The starting design is an antibody Fv modelled against pyridoxamine 5'-phosphate oxidase from Halobacteria, with loops from both its heavy chain (HC) and light chain (LC) touching the target. All structures and outcomes here are computed, so experiments might show something different.

Target: MAIPPEAKRRLEEEPRVAHFGTCADGRPHVAPVWFRYAGHEEEKEVDGDEIEGHDGDSEKRNSTDDRLEIVTTGRKLENVRDNPRVALSIQADEGGEPRWALTLLGTATVVDDEERSAAARRRIHERYDADPDAYEENVLVRIEIGTANYRTY

Starting design: VH: QVQLVQSGAEVKKPGASVKVSCKASGYSLIYSYIHWVRQAPGQGLEWMGYIPFALGQQNYHQNFKDRVTMTRDTSISTAYMELSRLRSDDTAVYYCARSTYSRSRMGVLDPWGQGTTVTVSS VL: DIVMSQSPSSLSASVGDRVTITCKSSQSLYYSSYGKNRLAWYQQKPGKSPKLLIYWASNRASGVPDRFSGSGSGTDFTLTISSLQPEDFATYYCQQKISGYTFGQGTKLEIK

Structure prediction before any mutation:
């Protein structure tokens, strides 16, 4: 199930915290994470001028699966290596009142390539106004979204 | 709104350490960074680094990397800056200030704490 | 580190004067991902914490009088006070937010 167009805009327009659910041995773990909506990757794009590539035209490039990127370590990474089934919840509140919520189910892939992980760290850290050269221990996890539920209030 | 209240003045000897606190009050700090900025007498503002309240890593200016430690205790909404191996030229007012990654005000230092005077004298 | 240079270092002026303070950075402060120049201006009165005046080069912070305006792009930025008031005598700092959070050395505005 694809992420609805309005929900895609929500994911792209404002940096938000996602609550990332993982599970190992039947034990759930939930932690807040930074993320980036990646859409369909353009693996063959040598002419990809915009590294961020996520202005208003991402929808025109997104003809296939919805993808999110996170960079992580610790228990989240350990759980994903053991069980790739994950969930995310993203909510926007205004003055404590909910405006919309997006819940996602997906399949995570750990990208054990330091060059790709470093590039993802830079993209995500810049989006969240953090030092793009932050600790190298964080590893790229790509999440293919299979189910999306978008609510407005 | 968010307010930042800092701990009181400190007098230290060279070689000692100082730990300054910055207590934040107000709505949700999960999206906030607490910055530390110092000002020596008669001098300008010098950025030392930041610590996020929830997600992310500390970011230290290279002039302070080997002497500064920034920590936080989210249960009491308080950030800390510890500066070790103090020298007389570390005498300054130390400010905390908040930024967020909200797109409307990203990277802006607002508000500021009232400042903490640290005097390093032999 | 991005070097921030303010000019002048100090300035004497009278109430009612128009004042211009400049800030020059060693690198562009234009952040293409958001289409913004990541430069801010702060006012600091003696014994007080700095106070935000202008963010993103030209946006006035809440509660800042209209006589304060910011302009510029890339590496060259200007703070203008169109008609000085007695409460405007202070030190003014520019600050970049592209790599770290470095400040200019300050411009002290004194009463003539």
């Amino acid at each position: 199930m694809a992420i609805p167009p309005e929900a895609k805009r929500r994911l792209e327009e404002e940096p938000r915290v996602a609550h990332f659910g993982t599970c190992a041995d039947g034990r759930p773990h939930v932690a807040p994470v930074w993320f980036r909506y990646a859409g369909h990757e353009e693996e063959k794009e040598v002419d990809g001028d915009e590294i961020e590539g996520h202005d208003g035209d991402s929808e025109k490039r997104n003809s296939t699966d919805d993808r999110l990127e996170i960079v992580t370590t610790g228990r989240k990474l350990e759980n994903v290596r053991d069980n790739p089934r994950v969930a995310l919840s993203i909510q926007a509140d205004e003055g404590g009142e909910p405006r919309w919520a997006l819940t996602l189910l997906g399949t995570a892939t750990v990208v054990d390539d330091e060059e790709r992980s470093a590039a993802a760290r830079r993209r995500i850290h810049e989006r969240y106004d953090a030092d793009p050269d932050a600790y190298e221990e964080n590893v790229l996890v790509r999440i293919e979204i299979g189910t999306a539920n978008y609510r407005t209030y | 709104q968010v307010q930042l209240v800092q701990s009181g003045a400190e007098v230290k000897k060279p070689g000692a350490s100082v730990k300054v606190s910055c207590k934040a009050s107000g709505y949700s700090l999960i999206y906030s960074y607490i910055h530390w900025v110092r000002q020596a007498p008669g001098q300008g503002l010098e950025w030392m680094g930041y610590i996020p309240f929830a997600l992310g890593q500390q970011n230290y200016h290279q002039n302070f990397k080997d002497r500064v430690t920034m920590t936080r205790d989210t249960s009491i909404s308080t950030a800390y800056m510890e500066l070790s191996r103090l020298r007389s030229d570390d005498t300054a007012v130390y400010y905390c200030a908040r930024s967020t990654y909200s797109r409307s005000r990203m990277g802006v230092l607002d508000p500021w704490g009232q400042g903490t005077t640290v005097t390093v004298s032999s | 580190d991005i070097v921030m240079s303010q000019s002048p270092s100090s300035l004497s002026a009278s109430v009612g004067d128009r004042v211009t303070i400049t800030c020059k950075s060693s690198q562009s402060l234009y952040y293409s991902s958001y289409g913004k120049n990541r430069l801010a201006w702060y006012q600091q009165k003696p014994g007080k914490s700095p106070k935000l005046l202008i963010y993103w080069a030209s946006n006035r912070a809440s509660g800042v009088p209209d006589r304060f305006s910011g302009s510029g792009s890339g590496t060259d930025f200007t703070l203008t006070i169109s008609s000085l008031q007695p409460e405007d005598f202070a030190t003014y700092y520019c600050q970049q937010k592209i790599s770290g959070y470095t400040f200019g050395q300050g411009t002290k505005l004194e009463i003539k």

Numbering runs sequentially along each chain, following no antibody scheme. Binder residues are marked HC or LC, and unmarked ones belong to the target.

HC Tyr31, HC Tyr33, HC Leu55 and HC Tyr101 cover a largely hydrophobic patch formed by Pro15, Val17, Pro32, Val33, Trp34 and Tyr128. Beside it, Asp129 forms salt bridges with LC Arg38 and LC Lys97, while HC Ser102 and HC Arg103 hydrogen-bond to Glu14.

Round 1. Is this binder improved by HC Tyr27 to Phe, HC Tyr101 to His and HC Gly107 to Lys?

Prediction: It appears not; binding worsens greatly. HC Tyr27 only grazes Gly95, but HC Tyr101 rests against Pro15, Trp34 and Tyr128, and the HC Gly107 backbone hydrogen-bonds to Asp129. The variant has no reliable placement, and no single substitution can be blamed.

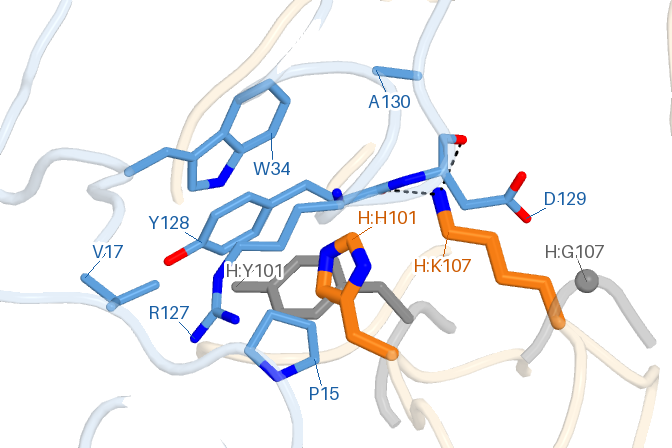
HC Tyr101 to His and HC Gly107 to Lys near Trp34 and Asp129, with old side chains gray, new ones orange and target residues blue. Dashes in these pictures mark polar contacts in a single prediction; the description keeps to bonds found in a majority of the models.

Round 2. Should HC Tyr101 to Arg with LC Tyr101 to Glu keep, gain or lose binding?

Prediction: Likely to lose binding heavily, with no dependable pose. One charge replaces a ring on the hydrophobic patch, and an acid replaces a hydrogen-bond donor to Asp129. Either mismatch could be responsible.

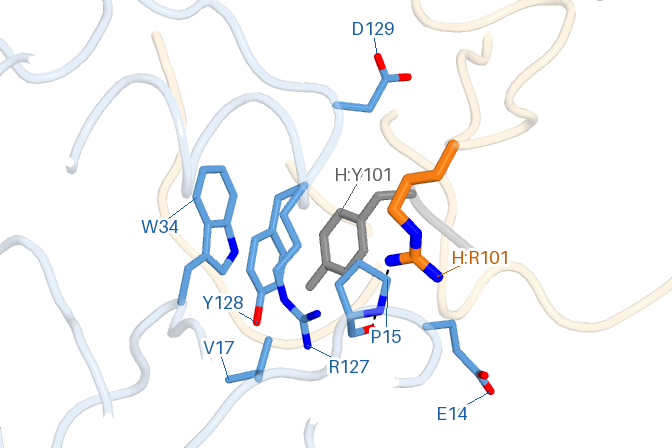
HC Tyr101 to Arg near Pro15, Trp34 and Tyr128.

Round 3. Does binding survive HC Tyr33 to Ile intact?

Prediction: No, it weakens sharply, and the pose becomes uncertain. The tyrosine lies against Trp34 and hydrogen-bonds to the Tyr128 backbone. Isoleucine lacks both ring and polar group, suggesting that hydrophobicity alone is insufficient here.

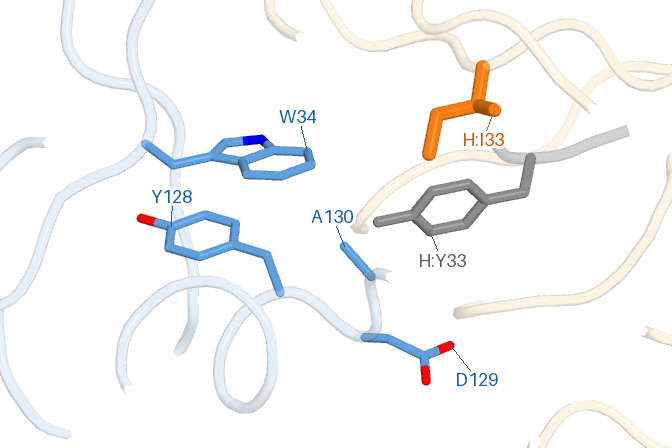
HC Tyr33 to Ile near Trp34 and Tyr128.

Round 4. Is the binder improved by HC Gln57 to Leu, HC Tyr101 to Trp and LC Tyr34 to Val?

Prediction: It appears not; binding is far worse, and no convincing complex emerges. The substitutions remove side chains that hydrogen-bond to the backbones of Tyr135 (from HC Gln57) and Arg127 (from LC Tyr34). Tryptophan may also crowd the hydrophobic patch.

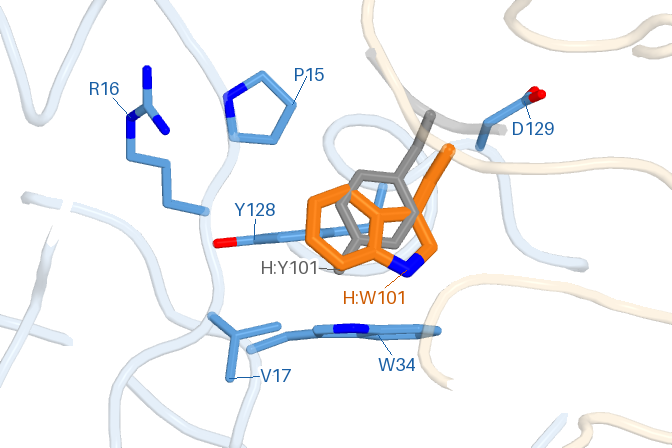
HC Tyr101 to Trp near Pro15, Trp34 and Tyr128.

Round 5. Should HC Tyr31 to Arg, HC Thr100 to Val and LC Lys97 to Phe keep, gain or lose binding?

Prediction: Likely to lose a great deal, leaving the placement unresolved. HC Thr100 scarcely reaches Asp129, so likelier causes are removing the HC Tyr31 ring from Val17 or the LC Lys97 charge from Asp129.

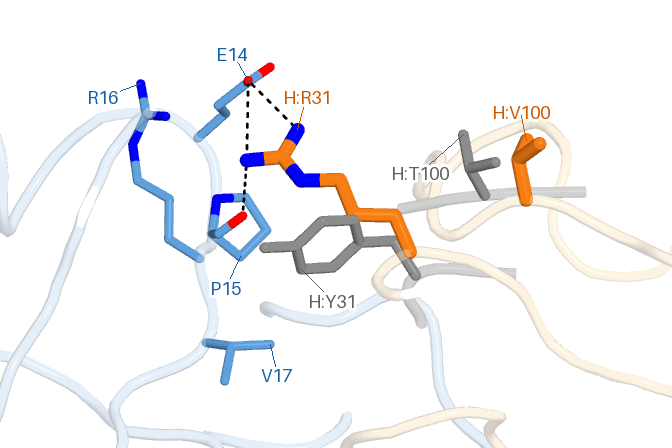
HC Tyr31 to Arg and HC Thr100 to Val near Pro15 and Val17.

Round 6. Does binding survive HC Tyr31 to Gly with HC Tyr101 to Trp?

Prediction: No, it weakens severely, with no trustworthy pose. Glycine leaves no side chain to cover Val17, while tryptophan adds bulk where tyrosine meets Pro15, Trp34 and Tyr128. Their effects cannot be separated.

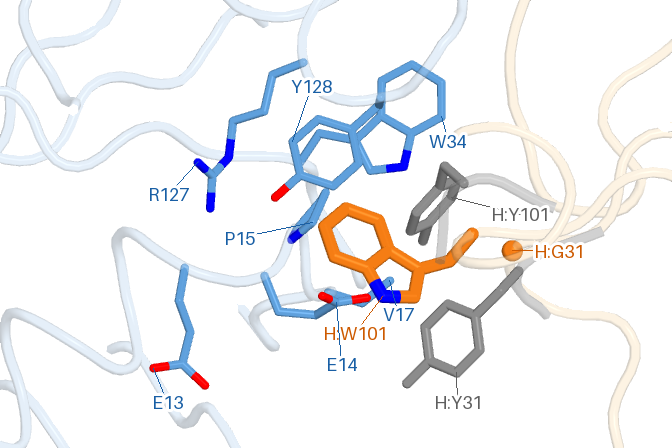
HC Tyr31 to Gly and HC Tyr101 to Trp, overlaid on the earlier pose near Val17 and Trp34.

Round 7. Is the binder improved by HC Tyr31 to Met with HC Arg103 to Lys?

Prediction: It appears not; binding stays about the same. HC Met31 gives up Val17 and just brushes Pro15. HC Lys103 keeps its backbone hydrogen bond to Glu14 but loses the bond to Glu13. New contacts from LC Tyr31 and LC Ser33 to Glu126 may compensate. The starting design remains the running best.

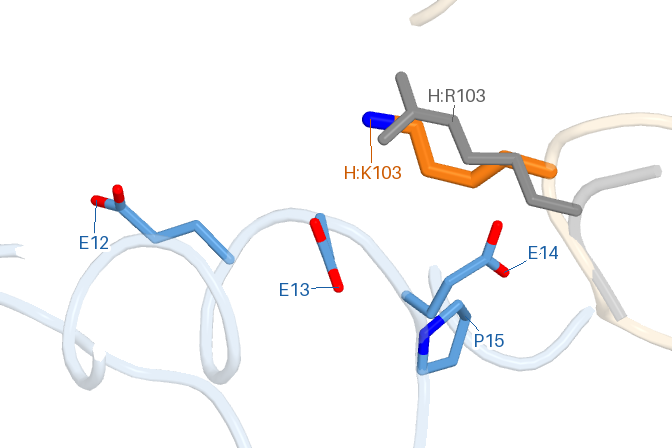
HC Arg103 to Lys near Glu13 and Glu14.

Round 8. Should HC Tyr50 to Phe keep, gain or lose binding?

Prediction: Likely to lose binding heavily, along with any settled pose. Only a hydroxyl is removed, so its hydrogen bond to the Asp131 backbone probably matters in this design.

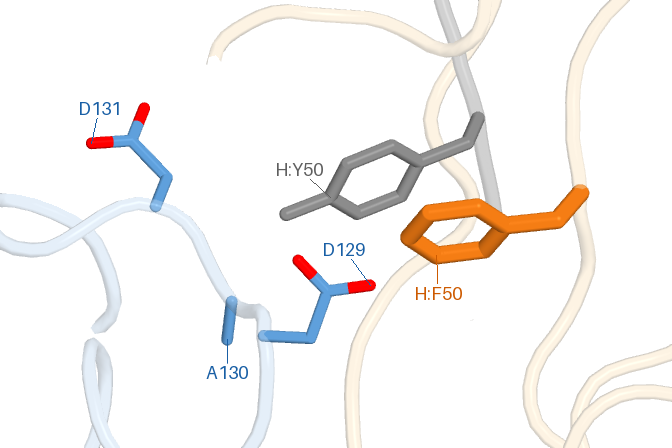
HC Tyr50 to Phe near Asp131.

Round 9. Does binding survive HC Leu55 to Ile with HC Met106 to Arg?

Prediction: Yes, and it improves. HC Ile55 still covers Val17, Pro32, Val33 and Trp34. HC Arg106 stays against Asp129 and adds a hydrogen bond to the Arg127 backbone. Its charge plausibly suits this acidic stretch, though either substitution may contribute. Elsewhere, LC Tyr31 gains contacts with Glu126 and LC Tyr101 loses its bond to Asp129. Both substitutions enter the running best.

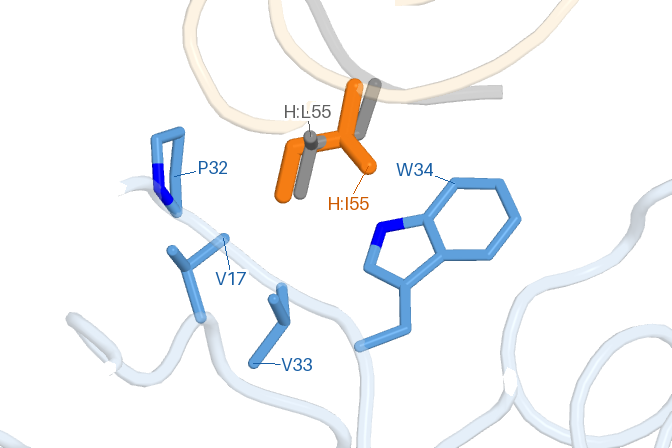
HC Leu55 to Ile near Val17, Pro32, Val33 and Trp34.

Round 10. Is the running best improved by LC Lys97 to Arg?

Prediction: It appears so. The lysine by now has no stable target contact, whereas arginine forms a salt bridge with Asp129 and hydrogen-bonds to its backbone, probably helped by its longer reach and branched tip. LC Tyr34 also gains a bond to the Glu126 backbone. The substitution is carried forward.

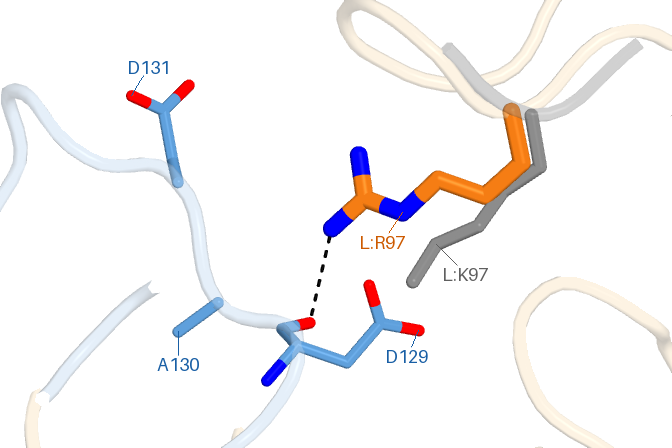
LC Lys97 to Arg near Asp129.

Round 11. Should HC Arg103 to Lys with HC Gly107 to Lys keep, gain or lose binding?

Prediction: Likely to lose a great deal, with no credible placement. HC Arg103 contacts Glu13, Glu14 and Pro15, yet lysine there is tolerated in round 7's combination. Suspicion therefore falls on replacing HC Gly107, whose backbone bond to Asp129 may leave little room for a side chain.

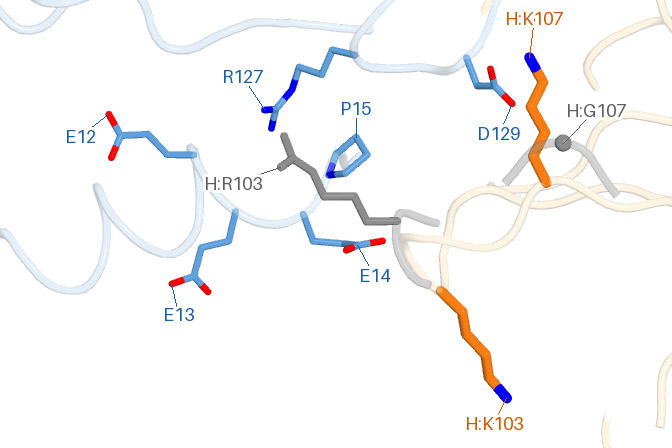
HC Arg103 to Lys and HC Gly107 to Lys, overlaid on the earlier pose near Glu14 and Asp129.

Round 12. Does binding survive HC Ile30 to Glu, HC Tyr101 to Phe and HC Val108 to Ile?

Prediction: Yes, and it improves. HC Glu30 still touches Val17, and HC position 108 still lacks a steady contact. HC Phe101 keeps Pro15 and Tyr128 while trading Trp34 for Val17. HC Tyr50 engages Asp131 further and HC Tyr27 meets Gly96, although HC Gly107 loses its bond to Asp129. A less polar ring may suit the patch, but the contacts single out no cause. All three substitutions are kept.

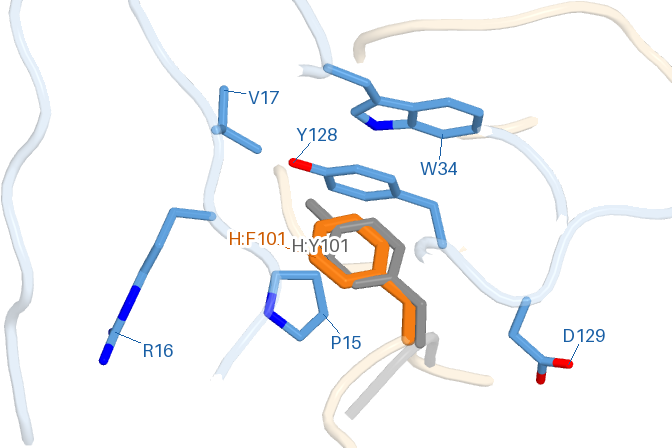
HC Tyr101 to Phe near Pro15, Val17 and Tyr128.

Round 13. Is the running best improved by HC Asn59 to Gly with LC Tyr34 to Arg?

Prediction: It appears not; binding worsens greatly and the pose is in doubt. HC Asn59 packs against and hydrogen-bonds to Asp131, while LC Tyr34 now only skims Glu126, so losing the asparagine may be the greater cost.

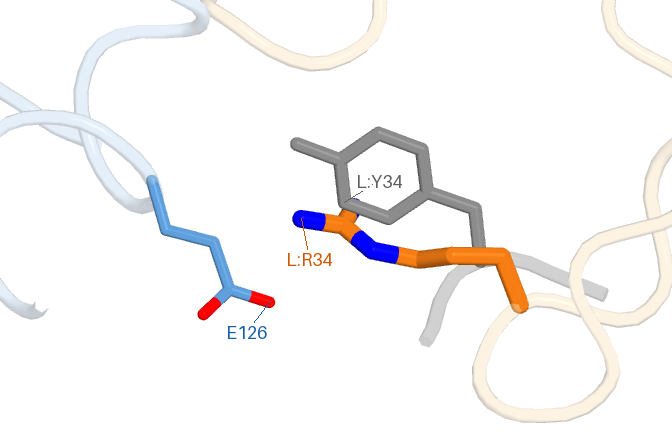
LC Tyr34 to Arg, overlaid on the earlier pose near Glu126.

Round 14. Should HC Tyr33 to Arg, HC Ile55 to Phe and LC Ser33 to Arg keep, gain or lose binding?

Prediction: Likely to lose binding heavily. HC Arg33 bonds to the Tyr128 and Asp129 backbones but gives up packing against Trp34, and HC Tyr50 loses its hold on Asp131. These losses may dominate, even though HC Phe55 keeps the same partners and LC Arg33 turns a hydrogen bond with Glu126 into a salt bridge.

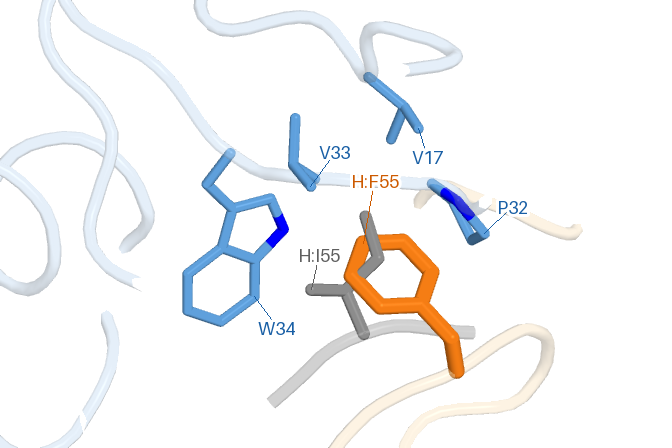
HC Ile55 to Phe near Val17, Pro32, Val33 and Trp34.

Round 15. Does binding survive HC Arg106 to Thr intact?

Prediction: No, it weakens. Threonine still touches Asp129 but loses the bond to the Arg127 backbone, suggesting that arginine's length or charge is useful. The contacts that HC Tyr27 and HC Tyr50 gain in round 12 also disappear.

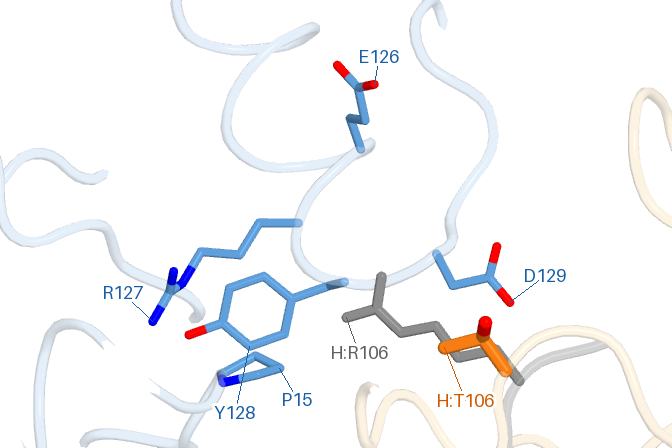
HC Arg106 to Thr near Arg127 and Asp129.

Round 16. Is the running best improved by HC Phe101 to Val?

Prediction: It appears not; binding is far worse. Valine reaches Pro15 and Tyr128 but misses Val17, and the binder shifts. HC Tyr50 loses some contact with Asp131, and HC Arg103 leaves Pro15. Valine is probably too small to fill the ring's space.

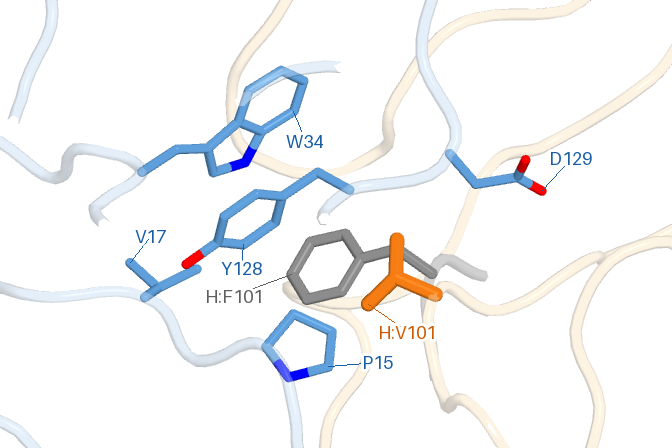
HC Phe101 to Val near Pro15, Val17 and Tyr128.

Round 17. Should HC Tyr33 to His with HC Pro52 to Ala keep, gain or lose binding?

Prediction: Likely to gain binding. HC His33 preserves the Trp34 packing and Tyr128 backbone bond, and adds a bond to the Asp129 backbone. HC Ala52 meets Trp34, whereas proline has no steady contact. Removing proline may let that loop readjust: HC Ala54 takes over Val17 from HC Ile55, and HC Gln58 bonds to Tyr135, while HC Tyr50 loses contacts with Asp131. Neither substitution can be credited alone, and both are kept.

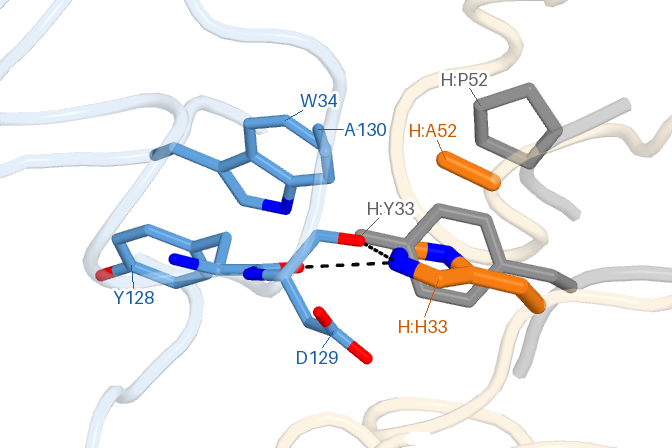
HC Tyr33 to His and HC Pro52 to Ala near Trp34, Tyr128 and Asp129.

The overall best combines the substitutions of rounds 9, 10, 12 and 17. It is predicted to bind far better than the start, with a confidently modelled interface.

Final design: VH: QVQLVQSGAEVKKPGASVKVSCKASGYSLEYSHIHWVRQAPGQGLEWMGYIAFAIGQQNYHQNFKDRVTMTRDTSISTAYMELSRLRSDDTAVYYCARSTFSRSRRGILDPWGQGTTVTVSS VL: DIVMSQSPSSLSASVGDRVTITCKSSQSLYYSSYGKNRLAWYQQKPGKSPKLLIYWASNRASGVPDRFSGSGSGTDFTLTISSLQPEDFATYYCQQRISGYTFGQGTKLEIK

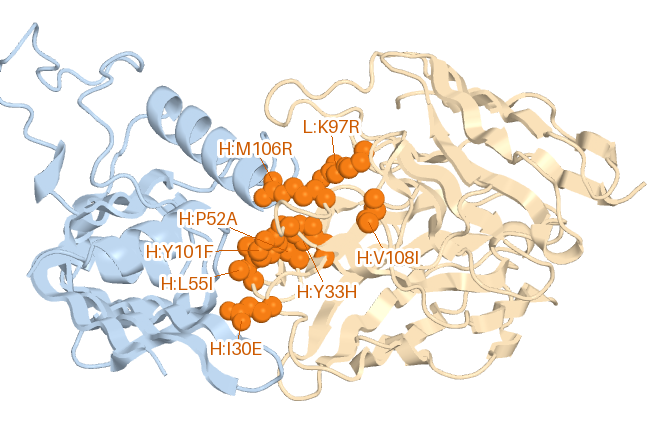
The final complex, with the target pale blue, the binder pale orange and side chains that differ from the start as orange spheres.

On this target's hydrophobic patch, the predictions favor phenylalanine at HC 101 against Pro15 and Tyr128, an aliphatic side chain at HC 55 against Pro32, Val33 and Trp34, and small residues at HC 52 and HC 54. HC 33 does best with a polar ring that both meets Trp34 and hydrogen-bonds to the target backbone.

Around Asp129, they favor arginines at HC 106 and LC 97, alongside the original LC Arg38. Hydrogen bonds complete the modelled interface: HC Ser102 and HC Arg103 to Glu14, HC Asn59 to Asp131, HC Gln58 to Tyr135, and the first LC loop to Glu126.

The predictions argue most directly against isoleucine at HC 33, valine at HC 101, threonine at HC 106 and, at least in the starting design, removing the HC Tyr50 hydroxyl. Tryptophan, histidine or arginine at HC 101 and lysine at HC 107 also look unfavorable, though each is tested only alongside other substitutions.